# Reading a Binding Interface: A Minibinder Against a MoaD/ThiS Family Protein

The target was a MoaD/ThiS family protein from *Ignisphaera aggregans*; members of this family are small sulfur carriers with a ubiquitin-like fold. The binder was a minibinder of 88 residues.

Target sequence: MSSYRVSIIVKLTFLGHLKDIIGVKFLDIQISSKVKLGEFLRLALGMYPSLNRLLNNEGHITGEEVLVLINGIDINVFEDPYSELYIENSDEITFIPITHGGLTLLLG

Starting binder sequence: GKVAKKLPIGEPLVLRRGDVTVRVEASIEIDEDGNLYAAVSAYRKEDGEEEEELVFRMRIAIDDLSELAKDTFSRKNLKRVAEMVLSQ

Structure prediction before any mutation:
């Protein structure tokens, strides 16, 4: 009786100057099936193409100028986060700009 | 927050593949706190079923209605959403 489709709602948040690059402060995406982080980000990129400023065609972050947190945890603590992490309902994915040795990288 | 008001934007896009029909609509939504959103929602229905089911939704926080001109609400983008749902 409770075999309804899974409803997974994820919030993507863009901090600092990233909101100007992406064009929004945040967006929510609702999907009906459980997916891995890489698959989810590819889906998001396909539906909101401005994300190509941060993601490559595989849905992986490009460069070292942006941190990705899931629920406050830097995905780089995992060996292969895009294939190891599953997106769960109510997840928040936060994109944070970082500096290289005192330089601020602005994408524009 | 919970959707308090929902206003459609234009006509929904409807695509069919075999026994499956997908309806994609764009809307403006205002939640109970007064936050403004632009949303794209995709509903899927198989022949013989009485009701469609929401299977995909993307909601973008917006500051004002001028942001509605973005490519996100174009007929082309609604078709891309429909095709994505049909490929599932």
């Amino acid at each position: 009786m409770s075999s309804y489709r899974v409803s997974i709602i994820v919030k993507l948040t863009f901090l600092g100057h990233l909101k100007d690059i992406i064009g929004v402060k945040f967006l929510d995406i609702q999907i009906s099936s459980k997916v891995k982080l890489g698959e989810f980000l590819r889906l998001a990129l396909g539906m909101y193409p401005s994300l190509n400023r941060l993601l490559n065609n595989e849905g992986h972050i490009t460069g070292e100028e942006v941190l990705v947190l899931i629920n406050g945890i830097d995905i780089n603590v995992f060996e292969d986060p895009y294939s190891e992490l599953y997106i769960e309902n109510s997840d928040e994915i936060t994109f944070i700009p970082i500096t290289h040795g005192g330089l601020t990288l602005l994408l524009g | 927050g919970k959707v308090a008001k929902k206003l459609p934007i234009g006509e929904p896009l409807v695509l069919r593949r075999g026994d499956v029909t997908v309806r994609v609509e764009a809307s403006i939504e205002i939640d109970e706190d007064g936050n403004l959103y632009a949303a794209v929602s995709a509903y899927r229905k198989e022949d013989g079923e009485e009701e469609e089911e929401l299977v995909f939704r993307m909601r973008i926080a917006i500051d004002d209605l001028s942001e509605l001109a973005k490519d996100t609400f174009s007929r082309k983008n609604l078709k891309r959403v429909a095709e994505m749902v049909l490929s599932q």

Every structure here was modeled, and every verdict on binding was computed from how good the interface looked; none of it has been tested in the laboratory.

In the starting design, strand 5 of the binder ran beside the target strand spanning Phe26 to Ile31. Binder Arg57 and Arg59 paired backbone to backbone with target Gln30 and Asp28, and Arg59 also formed a salt bridge with Asp28. Binder Phe56 and Met58 reached toward Ile29 and Met47, while Ile60 sat against Val24, Leu27 and Tyr48. From helix 2, Val81 and Met84 covered Met47, with Met84 also touching Leu43. Two further salt bridges, binder Glu53 with target Arg5 and binder Asp63 with target Lys25, completed the picture.

Each mutant below was built on the template, meaning the best design up to that point, and was compared with it.

## 1. L54Y+K70F

My guess is that L54Y+K70F weakened binding. In the template, Leu54 on strand 5 lightly grazed target Gln30, and Lys70 on helix 1 did the same to Gly23. The mutant gave no reliable placement for either new ring, so there were no new contacts to read. Both substitutions added an aromatic side chain where contact had been slight, and the bulk may have been hard to seat. The pair could not be separated, and the template was kept.

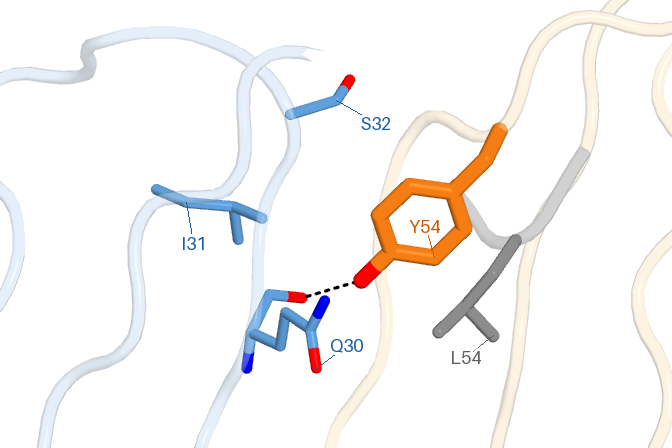
Close-up of L54Y near target Gln30, Ile31 and Ser32, with the old side chain in gray, the new one in orange and the target's residues in blue. Only one of the repeated predictions is pictured each time, with dashes for its possible hydrogen bonds; the text counts only contacts that most of the models share.

## 2. A61F

What was modeled in this case was A61F, and it appeared to leave binding to the target about the same. Ala61, near the end of strand 5, had rested against target Phe26. A phenylalanine there might be expected to stack on that ring, but the model did not place it with any confidence. The contacts therefore could not explain the even result. The template stayed as it was, with Ala61.

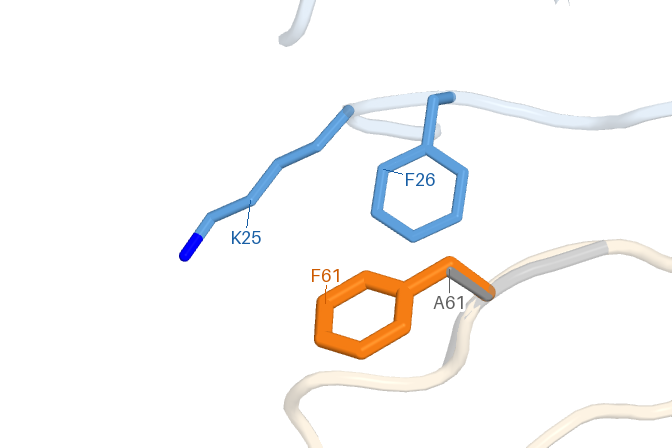
Close-up of A61F beside target Lys25 and Phe26.

## 3. L68E

L68E was worth a look, because it was predicted to improve binding to the target by a large margin. Leu68 on helix 1 had no lasting contact with the target. Glu68 made only glancing ones, with Ile22, Gly23, Tyr48 and Ser50. More changed nearby: binder Asp64 now packed on Val24 and its side chain hydrogen-bonded to the backbone of Lys25, and Arg59 packed on Asp28, although Met84 let go of Leu43. A plausible reason is that a charged side chain suits this thinly covered spot better than a greasy one. L68E was carried into the template.

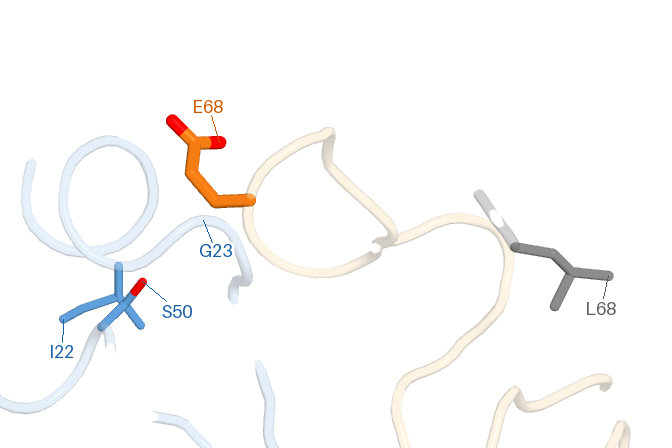
Close-up of L68E near target Ile22, Gly23 and Ser50, with the old binder laid onto the new pose.

## 4. L54S+R59H

Bottom line on L54S+R59H: much poorer binding, as predicted. In the template, Leu54 packed on target Gln30 and its backbone hydrogen-bonded to Ser32. Arg59 paired with Asp28 through the backbone, packed on it and formed a salt bridge with it. None of this could be traced in the mutant, whose interface was not confidently modeled. Histidine carries a positive charge less dependably than arginine, which may have weakened the hold on Asp28, but the serine could equally have been at fault. The template was unchanged.

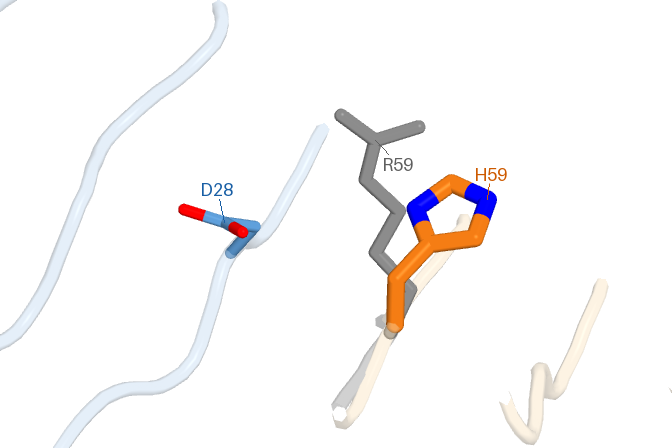
Close-up of R59H beside target Asp28.

## 5. F56Y

My guess is that F56Y left binding about the same. Phe56 on strand 5 had packed on target Ile29, Ile31, Leu43 and Met47. Tyr56 kept the last three and gave up Ile29, while Arg59 no longer packed on Asp28. Tyrosine is phenylalanine plus a hydroxyl group, so it could probably cover most of the same greasy surface. The template kept Phe56.

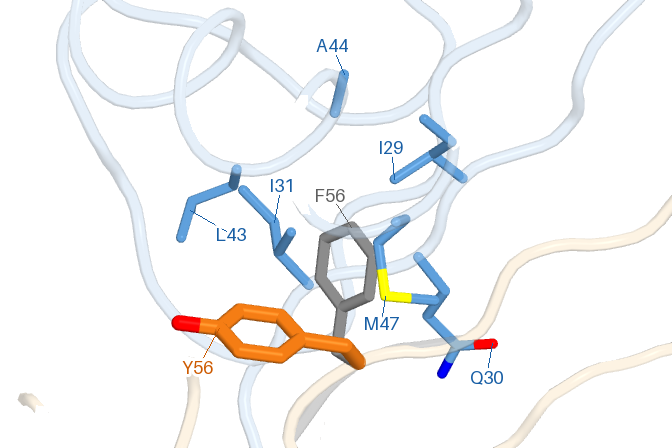
Close-up of F56Y among target residues including Ile29, Ile31, Leu43 and Met47.

## 6. L54K

What was modeled in this case was L54K, and it appeared to impair binding to the target. This mutant tested position 54 alone. Leu54's packing on Gln30 and its backbone hydrogen bond to Ser32 both shrank to faint touches once lysine took its place. Phe56 also lost Ile29, and Met84 exchanged Met47 for Leu43. The likely reason is that lysine's charge found no partner beside the uncharged Gln30, whereas leucine could simply lie against it. Leu54 remained in the template.

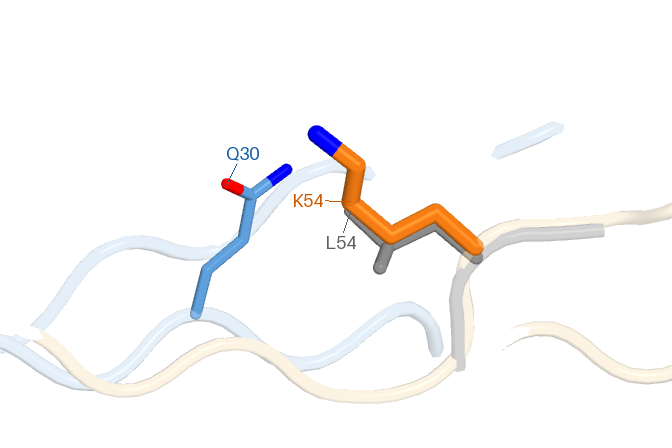
Close-up of L54K beside target Gln30.

## 7. R59N+E68M

R59N+E68M was worth a look, because it was predicted to impair binding to the target. Asn59 kept the backbone pairing with target Asp28 but lost both the packing and the salt bridge, as an uncharged side chain must. Met68 packed on Ile22 and Gly23, a firmer contact than Glu68 had made, while Met84 came away from Met47. The extra greasy contact evidently did not make up for the losses, though the two substitutions could not be judged apart. Neither was kept.

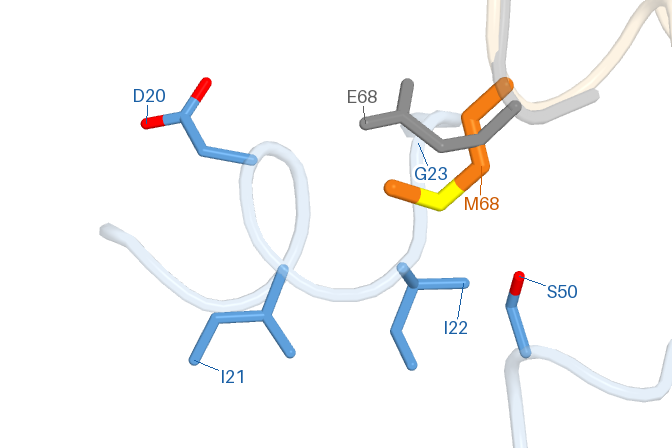
Close-up of E68M near target residues including Ile22, Gly23 and Ser50.

## 8. E68T+T72A

Bottom line on E68T+T72A: improved binding, as predicted. Both positions lie on helix 1. Thr68 packed on target Gly23, where Glu68 had only brushed past, and Ala72 held the same contact with Tyr48 that Thr72 had made. Asn77 newly packed on Pro49. There were costs on strand 5, where Phe56 and Met58 left Ile29 and Arg59 stopped packing on Asp28. Threonine is small and still polar, which may suit close contact with a glycine. The substitutions came as a pair, so the credit is shared. Both entered the template.

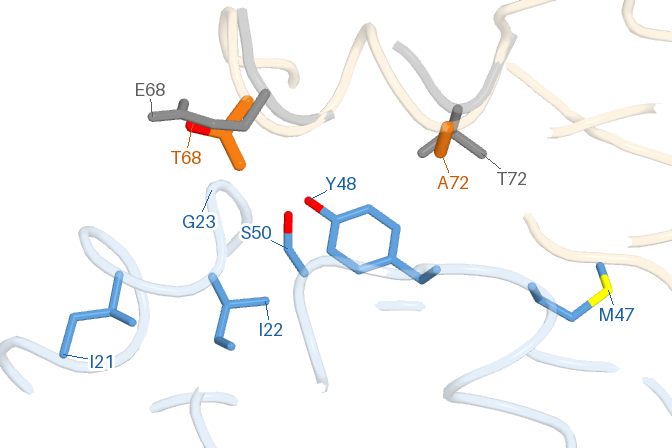
Close-up of E68T and T72A near target residues including Gly23, Tyr48 and Ser50.

## 9. R57W+R59F

My guess is that R57W+R59F weakened binding severely. Arg57 and Arg59 had paired backbone to backbone with target Gln30 and Asp28, at the center of the strand contact. In the mutant neither pairing could be confidently placed. Both substitutions swapped a positive charge for a large aromatic ring, and at position 59 that removed a natural partner for the negative Asp28. Which of the two did more harm could not be told. The template kept both arginines.

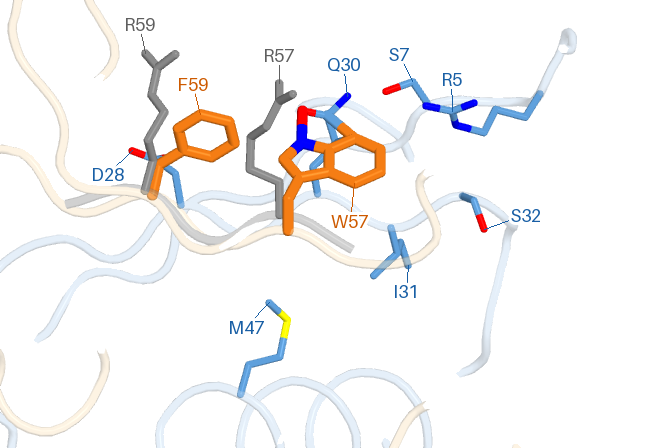
Close-up of R57W and R59F near target residues including Asp28, Gln30 and Ser32.

## 10. V55I+R57M

What was modeled in this case was V55I+R57M, and it appeared to impair binding to the target. Ile55 kept the backbone pairing with Ser32 that Val55 had made. Met57 kept the pairing with Gln30 and even packed on it. On contacts alone the mutant looked at least as good as the template, so they do not explain the drop. Val55 and Arg57 stayed.

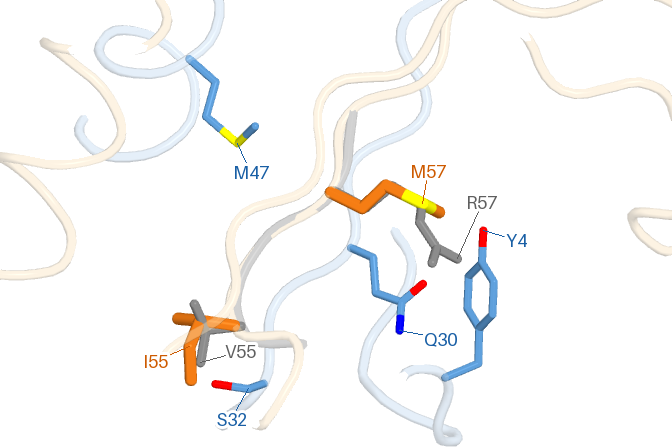
Close-up of V55I and R57M near target residues including Gln30 and Ser32.

## 11. A72R+V81A

A72R+V81A was worth a look, because it was predicted to impair binding to the target badly. Arg72 still packed on target Tyr48 and added Pro49, and Ala81 still touched Met47 as Val81 had. The neighbors fared worse: Ile60 and Ala69 lost Tyr48, and Thr68 lost Gly23, although Phe56 regained Ile29. A long, charged arginine may have crowded the small residues around it, but the smaller Ala81 could also have contributed. The template held.

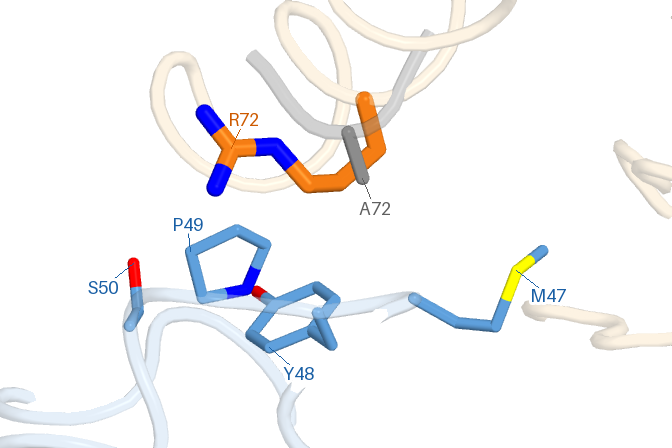
Close-up of A72R near target residues including Tyr48 and Pro49.

## 12. A72P+M84E

Bottom line on A72P+M84E: far poorer binding, as predicted. Pro72 kept the contact with target Tyr48. Met84, on helix 2, had packed on Leu43, Gly46 and Met47; Glu84 gave up all three for a salt bridge with Arg42. Binder Asp64 also lost its contacts with Val24, Lys25 and Phe26. Proline generally disrupts helices, and glutamate is a poor match for a greasy patch, so either substitution might have done the damage. Neither was adopted.

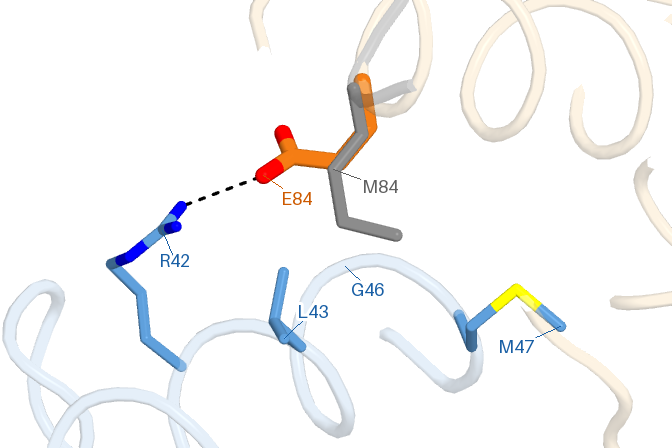
Close-up of M84E near target Arg42, Leu43, Gly46 and Met47.

## 13. V55L+M84W

My guess is that V55L+M84W weakened binding. Leu55 kept its backbone pairing with target Ser32, and neighboring Leu54 gained a backbone hydrogen bond to the same residue. Trp84 stayed on Leu43 and Gly46 but lost Met47, and Asn77 lost both its hydrogen bond to the backbone of Met47 and its packing on Pro49. Tryptophan is much bulkier than methionine and may have fitted less well under helix 2, though Leu55 was not tested separately. Val55 and Met84 were retained.

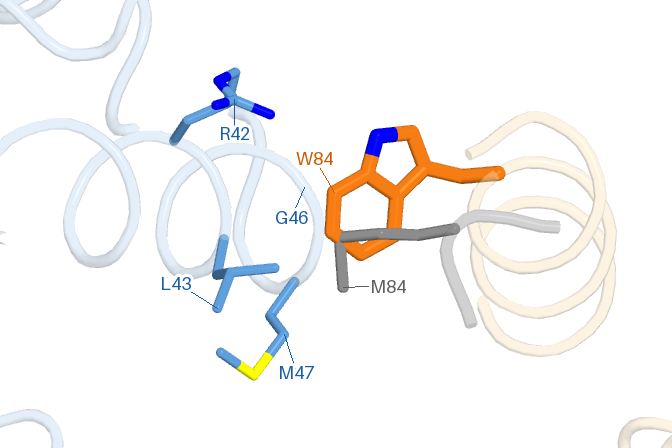
Close-up of M84W near target Arg42, Leu43, Gly46 and Met47.

## 14. L13V

What was modeled in this case was L13V, and it appeared to leave binding to the target about the same. Position 13, on strand 2, had no lasting contact with the target either before or after. The one change recorded at the interface was Arg59 packing on Asp28 again. A small trim between two greasy side chains away from the target would be expected to matter little. The template kept Leu13.

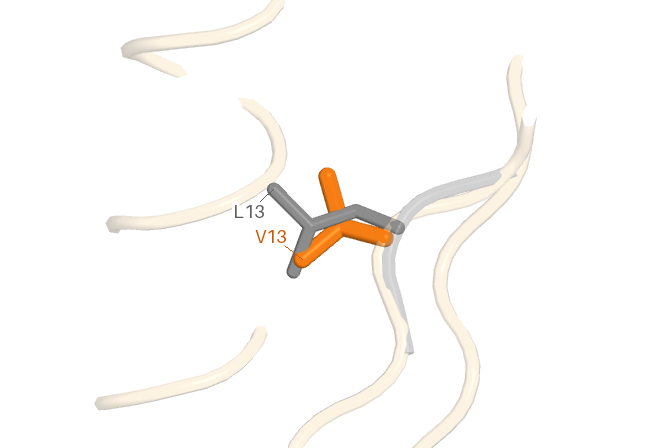
Close-up of L13V, with no target residue close enough to be drawn.

## 15. M58Y+S66D

M58Y+S66D was worth a look, because it was predicted to impair binding to the target severely. Met58 on strand 5 had packed on target Leu27, Met47 and Tyr48. Ser66, in the loop before helix 1, had packed on Gly23 and hydrogen-bonded to its backbone. Neither new side chain was confidently placed. Asp66 would have added negative charge to a loop already holding Asp63 and Asp64, one possible cause, but Tyr58 could not be cleared. The template was left alone.

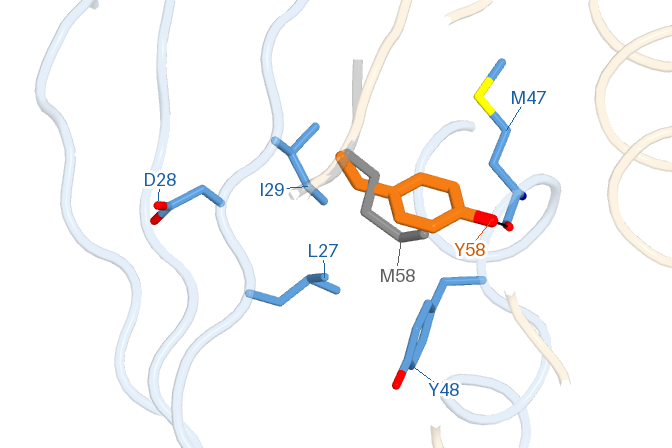
Close-up of M58Y near target residues including Leu27, Met47 and Tyr48.

## 16. L36I+F56A

Bottom line on L36I+F56A: improved binding, as predicted. Residue 36, on strand 4, had no lasting contact with the target as leucine or as isoleucine. Ala56 still packed on Leu43 and Met47 but gave up Ile31. Elsewhere, the backbone of Leu54 hydrogen-bonded to Ser32, and Met58 packed on Ile29. The smaller side chain may have let its neighbors settle closer, though L36I could have helped too. Both were carried forward.

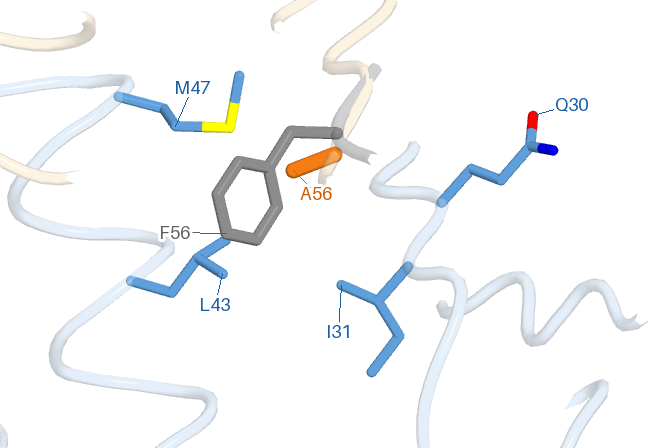
Close-up of F56A near target Gln30, Ile31, Leu43 and Met47.

## The final design

This last mutant was the best of the series, and it was predicted to bind far better than the starting design, with a confidently modeled interface. It differed from the start by L36I, F56A, L68T and T72A.

Final binder sequence: GKVAKKLPIGEPLVLRRGDVTVRVEASIEIDEDGNIYAAVSAYRKEDGEEEEELVARMRIAIDDLSETAKDAFSRKNLKRVAEMVLSQ

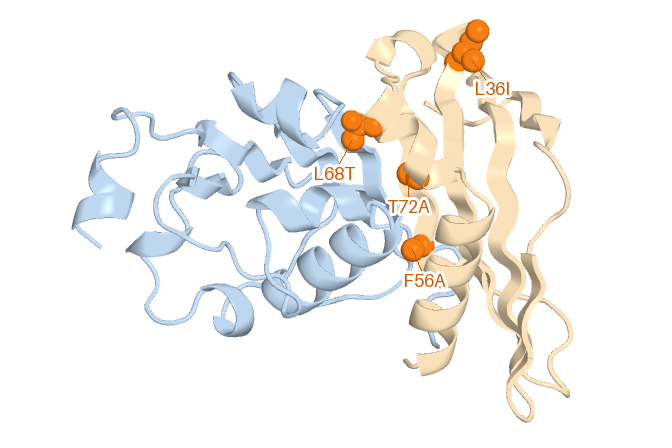
The whole final complex, with the target in pale blue, the binder in pale orange and the side chains that differ from the start as orange spheres.

## What this target wants from a binder

The predictions favor a binder strand laid along target residues 28 to 32, held by backbone pairing at binder positions 55, 57 and 59. Position 59 did best as arginine beside Asp28; histidine, asparagine and phenylalanine all came with losses, though always alongside a second substitution. Arginine was also the best choice tried at 57, on similarly shared evidence. Position 54 wants leucine against Gln30, and lysine alone was enough to hurt it.

The greasy patch of Leu43 and Met47 favored methionine at 84 over glutamate or tryptophan, and it tolerated a small residue at 56. Met58 and Ile60 covered Leu27 and Tyr48.

Around Gly23 and Tyr48, the predictions favor small or polar side chains: threonine at 68, serine at 66 and alanine at 72. Replacing leucine with glutamate at 68 gave a large gain by itself, so a greasy residue there is best avoided. Arginine and proline at 72 both appeared in much weaker mutants, again with partners that may share the blame. A final caution is that added contacts did not guarantee a better prediction, and one of the improved mutants had given up a contact at the very position that was changed.